The binder covers a mostly helical face of coactosin-like protein, where small side chains lie among lysines, with a strand at one edge. It is a 63-residue minibinder with two helices and an N-terminal loop.

Target sequence: MVAVDRDGLFSAYEAVRDDKTEEEWALFGYDDSNTVVHLKSGSQYDDFLTELKDEERCYAYLRIQSGDELSKRAKFVFVAWIGENVSGMKKAKVGTDKSSVKAVLKNFAIEISTGEKHELELEEVRAAVRKAGGANYGTGQ

Starting binder: SNFDPPTDRIVKRLMVMIEITDREITRLQQLGPRANAARIRELQAILETLKRITDAVLEAAAQ

Modelled complex:
């Protein structure tokens, strides 16, 4: 059994999905007991990017506006961040824990697993969401 | 922070198997969770087995 704070994760996930909150992202990571917990949420994308460190591993759930000005829609993105300087054991634990985190943060259009910040720049993420949105017809194509 | 070479090879192979299994579960859920329920359950059982094996390997390596 993977140690995941399901209630804390779900509450933060629901807040990001809720149109009535200002929360646009939520960050999750490991506490001292190696349990995945909600760490913080925010509304500014650049603040999310400042949380990503080469020495750390974490997960995120993002609300991304997608589409043109007349048909913008919120899309949700799951992120697994594994910093370049994270130990092999910690990388392996992300690999085994990720599916349990996704079982709580379950509704998302795409998953991004990376240790490279440029892959998480806002326009890169928007492009990936657009590609996957078309790829609801072409994801397996 | 790395493992000894035999453990590293085993962990890497387990991670590949876990990633492949997890991606297929996600794909089937997006295509149709009810239509693919039996296959999803099979893959979830495989995934849990792989995770338990991996956890045991990591625990042994930490001692």
């Amino acid at each position: 059994m993977v140690a995941v704070d399901r209630d804390g994760l779900f509450s933060a996930y629901e807040a990001v999905r809720d149109d009535k909150t200002e929360e646009e992202w939520a960050l999750f990571g490991y506490d001292d007991s190696n349990t995945v917990v909600h760490l913080k949420s925010g509304s500014q994308y650049d603040d999310f990017l400042t949380e990503l460190k080469d020495e750390e591993r974490c997960y995120a759930y993002l609300r991304i506006q997608s589409g043109d000005e007349l048909s913008k829609r919120a899309k949700f993105v799951f992120v697994a961040w594994i910093g370049e300087n994270v130990s092999g054991m910690k990388k392996a634990k992300v690999g085994t824990d990720k599916s349990s985190v996704k079982a709580v943060l379950k509704n998302f259009a795409i998953e991004i697993s990376t240790g490279e910040k440029h892959e998480l720049e806002l326009e890169e993420v928007r492009a990936a969401v657009r590609k996957a949105g078309g790829a609801n017809y072409g994801t397996g194509q | 922070s790395n493992f000894d070479p035999p453990t590293d090879r085993i962990v890497k192979r387990l991670m590949v198997m876990i990633e492949i299994t997890d991606r297929e579960i996600t794909r089937l859920q997006q295509l149709g969770p009810r239509a693919n329920a039996a296959r999803i359950r099979e893959l979830q059982a495989i995934l849990e087995t792989l995770k338990r094996i991996t956890d045991a390997v990591l625990e042994a390596a930490a001692q």

Every structure here, and every gain or loss in binding, is a computational estimate rather than a measurement.

At the start, the binder's Phe3 lies on the target's Gly88 and Met89. Helix 1 sets Met15 against the target's Ala92 and Gly95, with Glu19 and Asp22 facing its Lys98 and Lys102. Helix 2 brings Lys51, Thr54 and Leu58 to the target's Ala92, Lys93 and Thr96. All mutations are on the binder, and each variant is made from and compared with the template, meaning the best design so far.

## Variant 1: Lys51 to Tyr

Lys51, in helix 2, rests on the target's Thr96 and hydrogen bonds to Ser99 and Ser100. In the starting design, Tyr seems highly unfavorable to predicted binding. No reliable binding mode emerges, perhaps because a rigid ring cannot replace the lysine's hydrogen bonds in this setting.

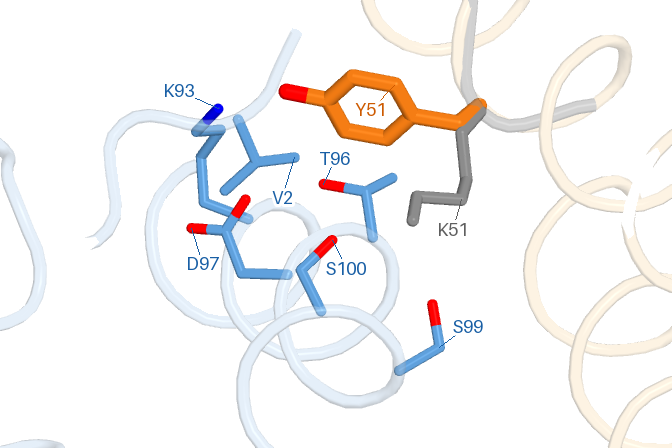
Lys51 to Tyr overlaid on the earlier pose near the target's Thr96, Ser99 and Ser100, with the old side chain gray, the new one orange and target residues blue. The close-ups each come from a single predicted structure, whose polar contacts are dashed; the text goes by what most predictions agree on, which may be fewer bonds.

## Variant 2: Leu47 to Val, Lys51 to Pro

Leu47, also in helix 2, grazes the target's Ser99, while Lys51 bonds to it. With both mutations in place, the binder is expected to bind far worse. Its placement becomes uncertain. Proline lacks a backbone NH and may disrupt the helix, though Val could contribute too.

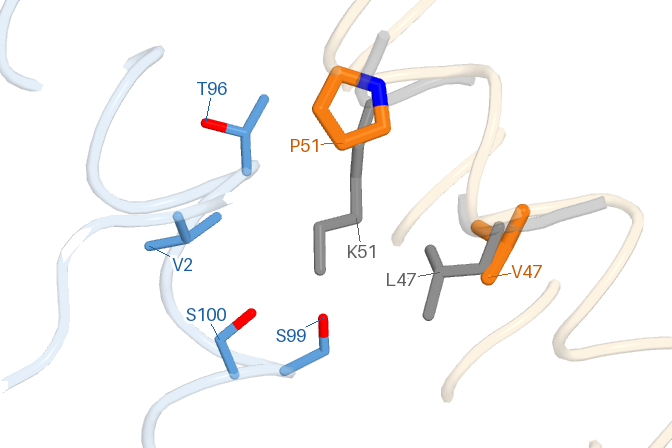
Leu47 to Val and Lys51 to Pro on the earlier pose, near the target's Thr96, Ser99 and Ser100.

## Variant 3: Arg23 to Gln, Asp55 to Glu

Arg23, in helix 1, has no lasting target contact, and Asp55, in helix 2, only brushes the target's Lys93 and Thr96. For predicted binding, the pair makes the binder superior to the template, and both mutations carry forward. Gln23 hydrogen bonds to the target's Glu111, while Glu55 skims the target's Met1. The new bond may help, as may removing a positive charge near Lys98 and Lys102, but neither mutation is tested alone.

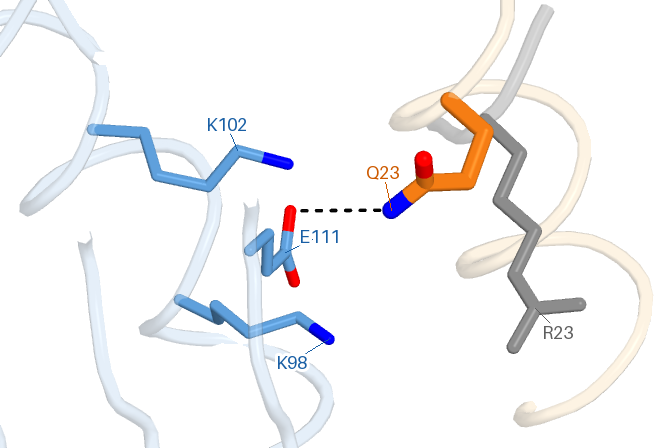
Arg23 to Gln beside the target's Lys98, Lys102 and Glu111.

## Variant 4: Asn2 to Arg, Asp22 to Trp

The loop residue Asn2 touches the target's Ser87. Asp22 forms a salt bridge with the target's Lys102, although it also sits near the like-charged Glu111. In the predictions, this variant performs far worse than the template and finds no dependable pose. Trading the acid for a bulky ring could explain that, with Arg2's share unknown.

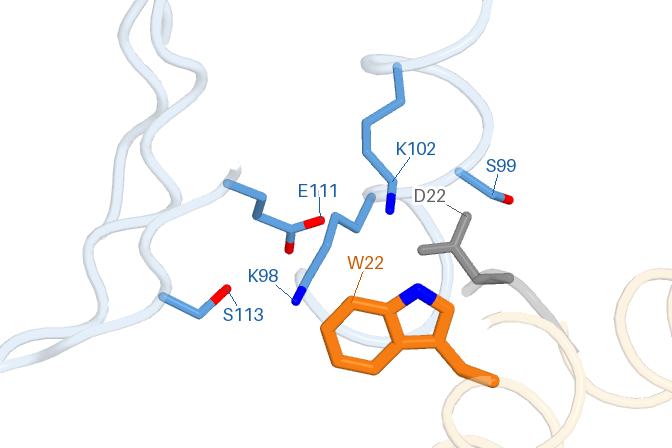
Asp22 to Trp near the target's Lys98, Lys102 and Glu111.

## Variant 5: Ile18 to Val

Ile18, in helix 1, makes glancing contact with the target's Gly95 and Thr96. Shortening it appears to impair modelled binding. Val18 actually settles against both residues, but the binder's Phe3 loses Gly88. The helix may have to shift to bring a smaller side chain into contact, at a cost elsewhere.

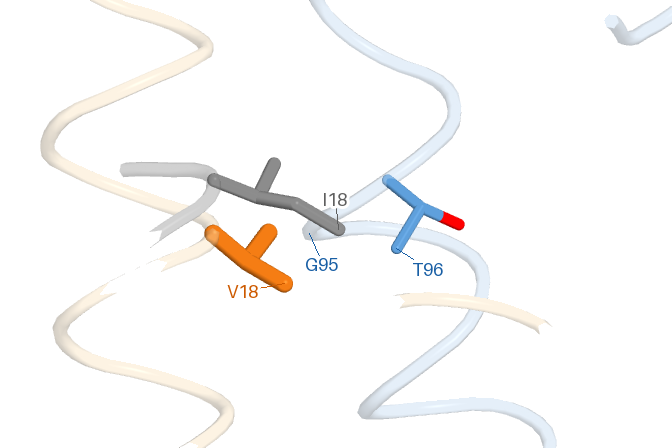
Ile18 to Val facing the target's Gly95 and Thr96.

## Variant 6: Phe3 to Glu

Phe3 reaches from the loop onto the target's Gly88 and Met89. With Glu, predicted affinity falls far below the template's. Glu3 keeps no consistent contact, probably because a carboxylate prefers water to this nonpolar patch.

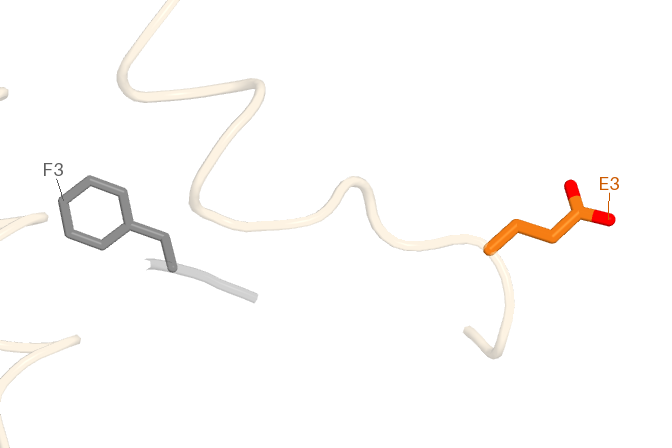
Phe3 to Glu, with the old binder laid onto the new pose and no target residue close enough to draw.

## Variant 7: Asp22 to Tyr

Here the target's Lys102 has its salt-bridge partner, Asp22, replaced with no accompanying mutation. Tyr seems strongly unfavorable to computed binding, and the binder cannot be placed reliably. Losing the charge, adding bulk or both apparently outweighs any relief of repulsion from the target's Glu111.

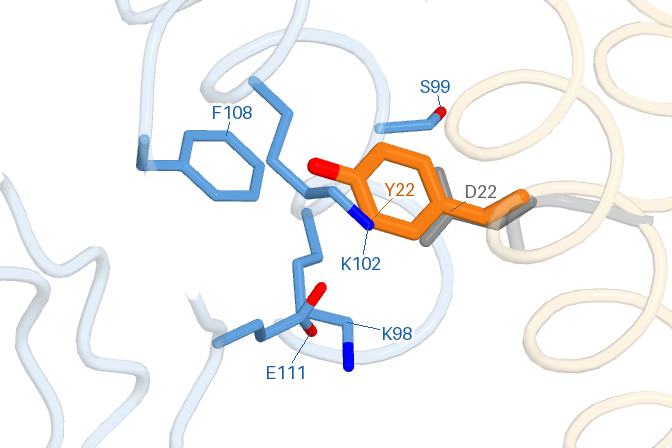
Asp22 to Tyr on the earlier pose, near the target's Lys98, Lys102 and Glu111.

## Variant 8: Phe3 to Met, Ile18 to Val

Phe3 covers the target's Gly88 and Met89, and Ile18 lightly touches Gly95 and Thr96. With these mutations, the binder is predicted to bind worse. Met3 makes no stable contact, and Val18 leans on Thr96. Val18 is already a setback alone, so Met's effect is unclear, though the loss is smaller than with Glu3.

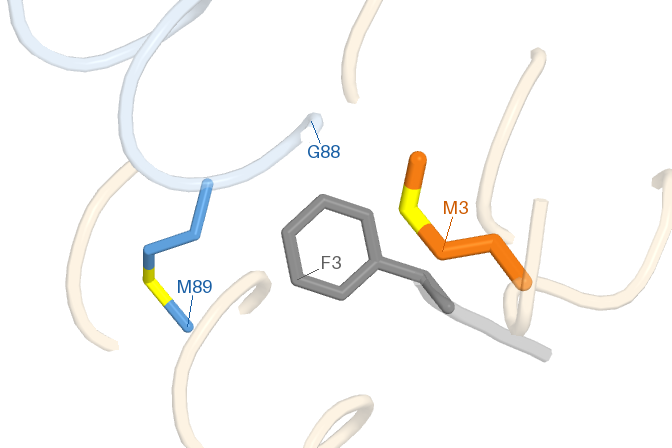
Phe3 to Met by the target's Gly88 and Met89.

## Variant 9: Gln23 to Asn, Leu58 to Lys

Gln23 hydrogen bonds to the target's Glu111, and Leu58, in helix 2, now lies against Met89 and Ala92. In terms of expected binding, the pair leaves the binder far inferior to the template. No convincing pose remains. Asn may be too short for the bond, while Lys puts a charge on a nonpolar patch, so either could be responsible.

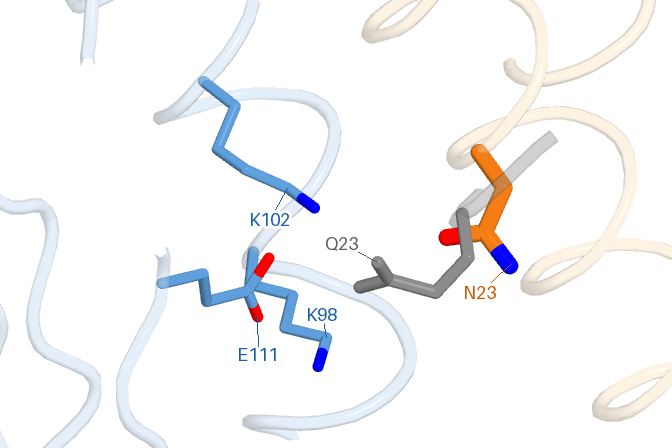
Gln23 to Asn near the target's Lys98, Lys102 and Glu111.

## Variant 10: Lys51 to Tyr

In the template carrying Gln23 and Glu55, Lys51 rests on the target's Thr96 and hydrogen bonds to its backbone and to Ser99. The Tyr variant performs better in the predictions and becomes the template.

The binder shifts, laying Tyr51 across the target's Met89, Ala92, Lys93 and Thr96. Met15 gains the target's Lys91, and Ile18 closes onto Gly95 and Thr96, while Phe3 leaves Gly88 and Met89 and Thr54 leaves Thr96. The broad ring probably suits this shallow surface once the binder repositions. Since the same mutation fares very badly in variant 1, its benefit evidently depends on Gln23, Glu55 or both, though the contacts do not show how.

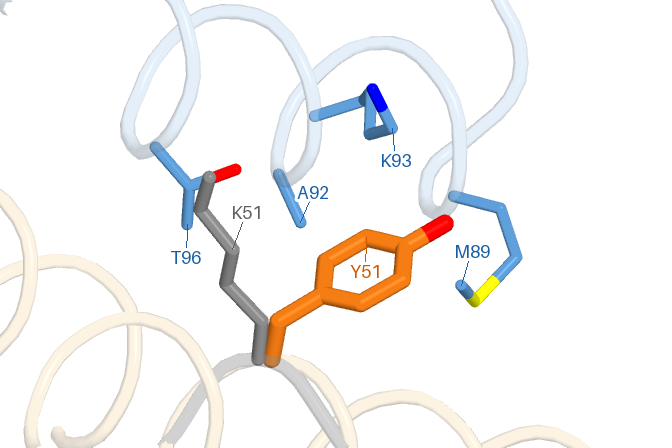
Lys51 to Tyr by the target's Met89, Ala92, Lys93 and Thr96, with the old binder laid onto the new pose.

## Variant 11: Gln23 to Thr, Gln44 to Arg

Gln23 still bonds to the target's Glu111, and Gln44, in helix 2, touches the target's Met1. Together these mutations appear to impair predicted binding severely, leaving the pose unresolved. Thr has less reach, and Arg adds positive charge opposite a lysine-rich face; either might matter.

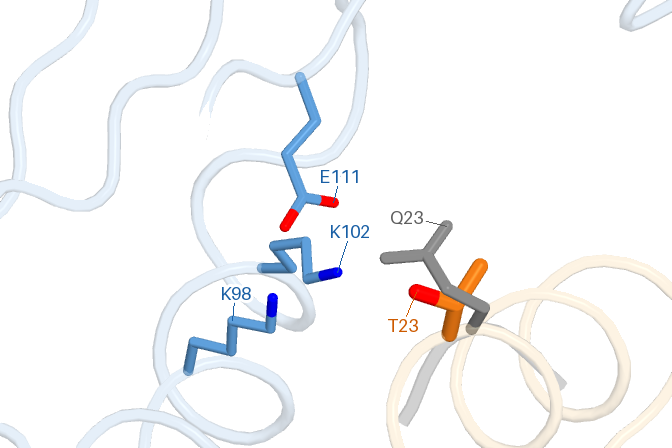
Gln23 to Thr near the target's Lys98, Lys102 and Glu111.

## Variant 12: Ile18 to Phe, Leu47 to Gln

Ile18 sits on the target's Gly95 and Thr96, and Leu47 also contacts Thr96. Computed affinity rises with this pair, which carries forward.

Phe18 spans the target's Ala92, Gly95 and Thr96, while Gln47 only skims Gly95, Thr96 and Ser99. Elsewhere, Gln44 gains a hydrogen bond to Ser99 and Thr54 meets Ala92, but Gln23 loses its bond to Glu111 and Thr26 stops resting against Lys102. Glycine leaves room on a helix surface that a ring could fill, although the credit cannot be divided between the two mutations.

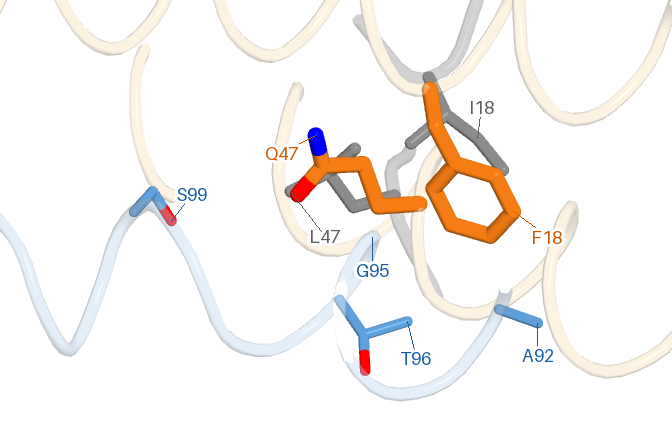
Ile18 to Phe and Leu47 to Gln by the target's Ala92, Gly95, Thr96 and Ser99.

## Variant 13: Phe18 to His, Asp22 to Leu

Phe18 covers the surface around the target's Gly95, and Asp22 now forms salt bridges with both Lys98 and Lys102. The combination seems highly unfavorable to modelled binding, with no trustworthy pose. His is more polar than Phe, and Leu cannot pair with lysines, so both are plausible causes.

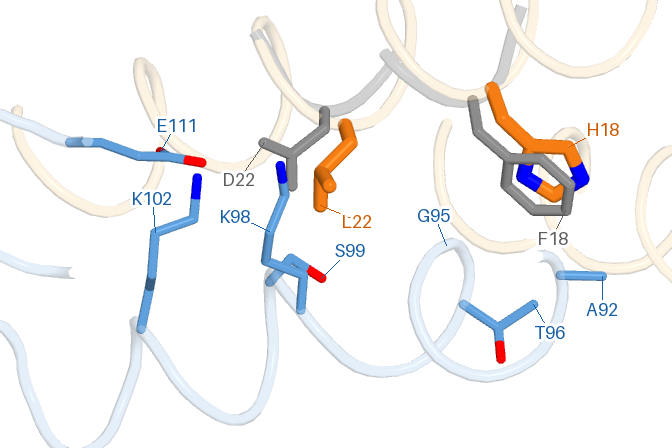
Phe18 to His and Asp22 to Leu on the earlier pose, near the target's Gly95, Thr96, Lys98 and Lys102.

## Variant 14: Phe18 to Asp, Gln44 to Asn

Phe18 lies over the target's Ala92, Gly95 and Thr96, and Gln44 hydrogen bonds to Ser99. So mutated, the binder is expected to bind much worse. It has no well-defined placement. Asp would bury a charge where the ring was, and Asn may fall short of Ser99.

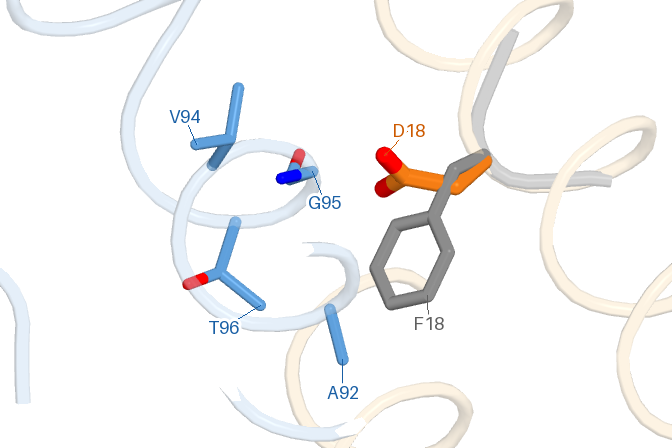
Phe18 to Asp on the earlier pose, facing the target's Ala92, Gly95 and Thr96.

## Variant 15: Tyr51 to Leu

Tyr51 stretches over the target's Met89, Ala92, Lys93 and Thr96. For predicted binding, Leu makes the binder far inferior to the template. Leu51 keeps the other contacts but misses Thr96, and the binder's Met15 loses Lys91. Hydrophobicity alone seems insufficient, and this pose probably needs the ring's length and flat face.

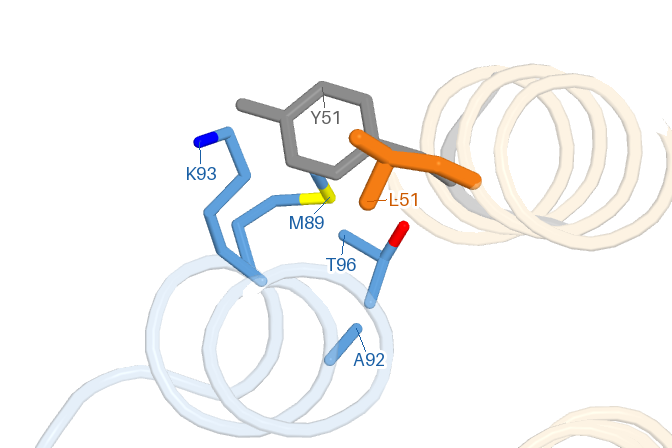
Tyr51 to Leu by the target's Met89, Ala92, Lys93 and Thr96.

## Variant 16: Gln47 to Asn

Gln47 lightly brushes the target's Gly95, Thr96 and Ser99. The Asn variant is computed to perform worse than the template. Asn47 nestles against Thr96, Asp22 bonds to the Ser99 backbone, and Gln29 reaches the target's Ala103. However, Gln44 loses its bond to Ser99 and Tyr51 loses Thr96. The lost contacts presumably matter more than those gained.

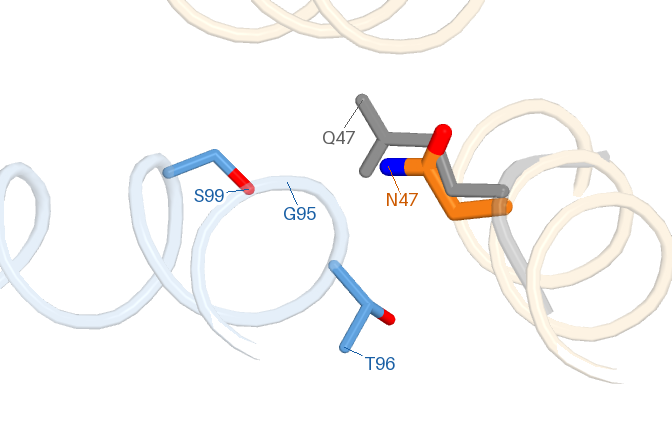
Gln47 to Asn near the target's Gly95, Thr96 and Ser99.

## Variant 17: Thr54 to Tyr

Thr54, in helix 2, sits against the target's Ala92. Tyr appears to weaken predicted binding greatly, and no credible pose is found. With Met15, Phe18 and Tyr51 already gathered around that alanine, there is probably no room for another ring.

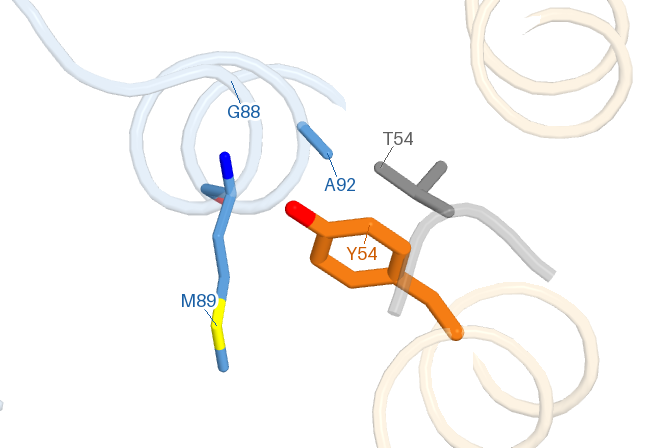
Thr54 to Tyr near the target's Gly88, Met89 and Ala92.

## Variant 18: Met15 to Leu, Asp22 to Leu

Met15 contacts the target's Lys91 and Ala92, and Asp22 pairs with Lys98 and Lys102. Expected affinity drops far below the template's, and the binder's position is uncertain. Losing the salt bridges would fit the other mutations at position 22, while Leu15's effect remains unseparated.

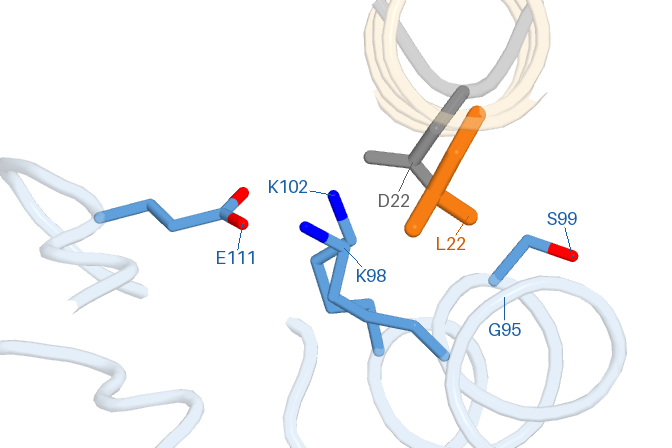
Asp22 to Leu on the earlier pose, near the target's Lys98, Lys102 and Glu111.

## What this target wants

The best design is variant 12, which carries Phe18, Gln23, Gln47, Tyr51 and Glu55. It is predicted to bind far better than the start, with a confidently modelled interface.

Final binder: SNFDPPTDRIVKRLMVMFEITDQEITRLQQLGPRANAARIRELQAIQETLYRITEAVLEAAAQ

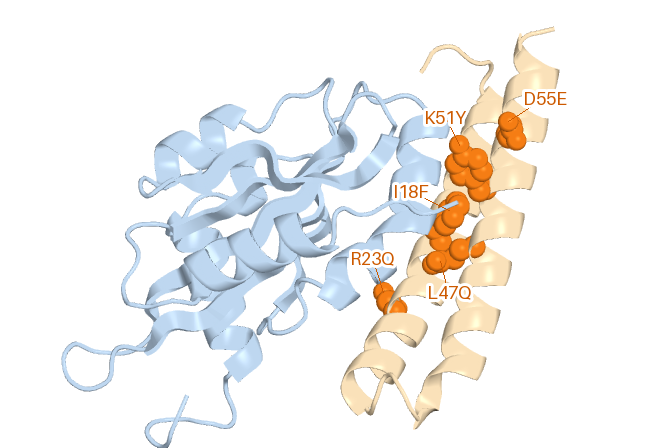
The final complex, with the target pale blue, the binder pale orange and the side chains that differ from the start as orange spheres.

The predictions favor broad aromatic side chains over the target's Ala92, Gly95 and Thr96. Tyr51 has direct support, though only after Gln23 and Glu55 are in place, and Phe18 succeeds together with Gln47. Around them, the binder's Met15 covers the target's Lys91 and Ala92, a compact Thr54 fits against Ala92, and Glu55 and Leu58 meet Met89.

Toward the target's Lys98 and Lys102, the predictions favor acids. Glu19 pairs with Lys98 and Asp22 with both, and every variant replacing Asp22 fares far worse. Neutral polar groups complete the rim, with Thr26 bonding to the target's Lys102, and Gln29 and Gln44 to Ser99. Gln is preferred to Asn at binder position 47 despite its light contact.

On this computed evidence, avoid bulky or nonpolar replacements for Asp22, a ring at 54, and smaller side chains at 18 or in place of Tyr51. Proline in helix 2 and charges at 18 or 58 also look risky, though they are seen only alongside other mutations.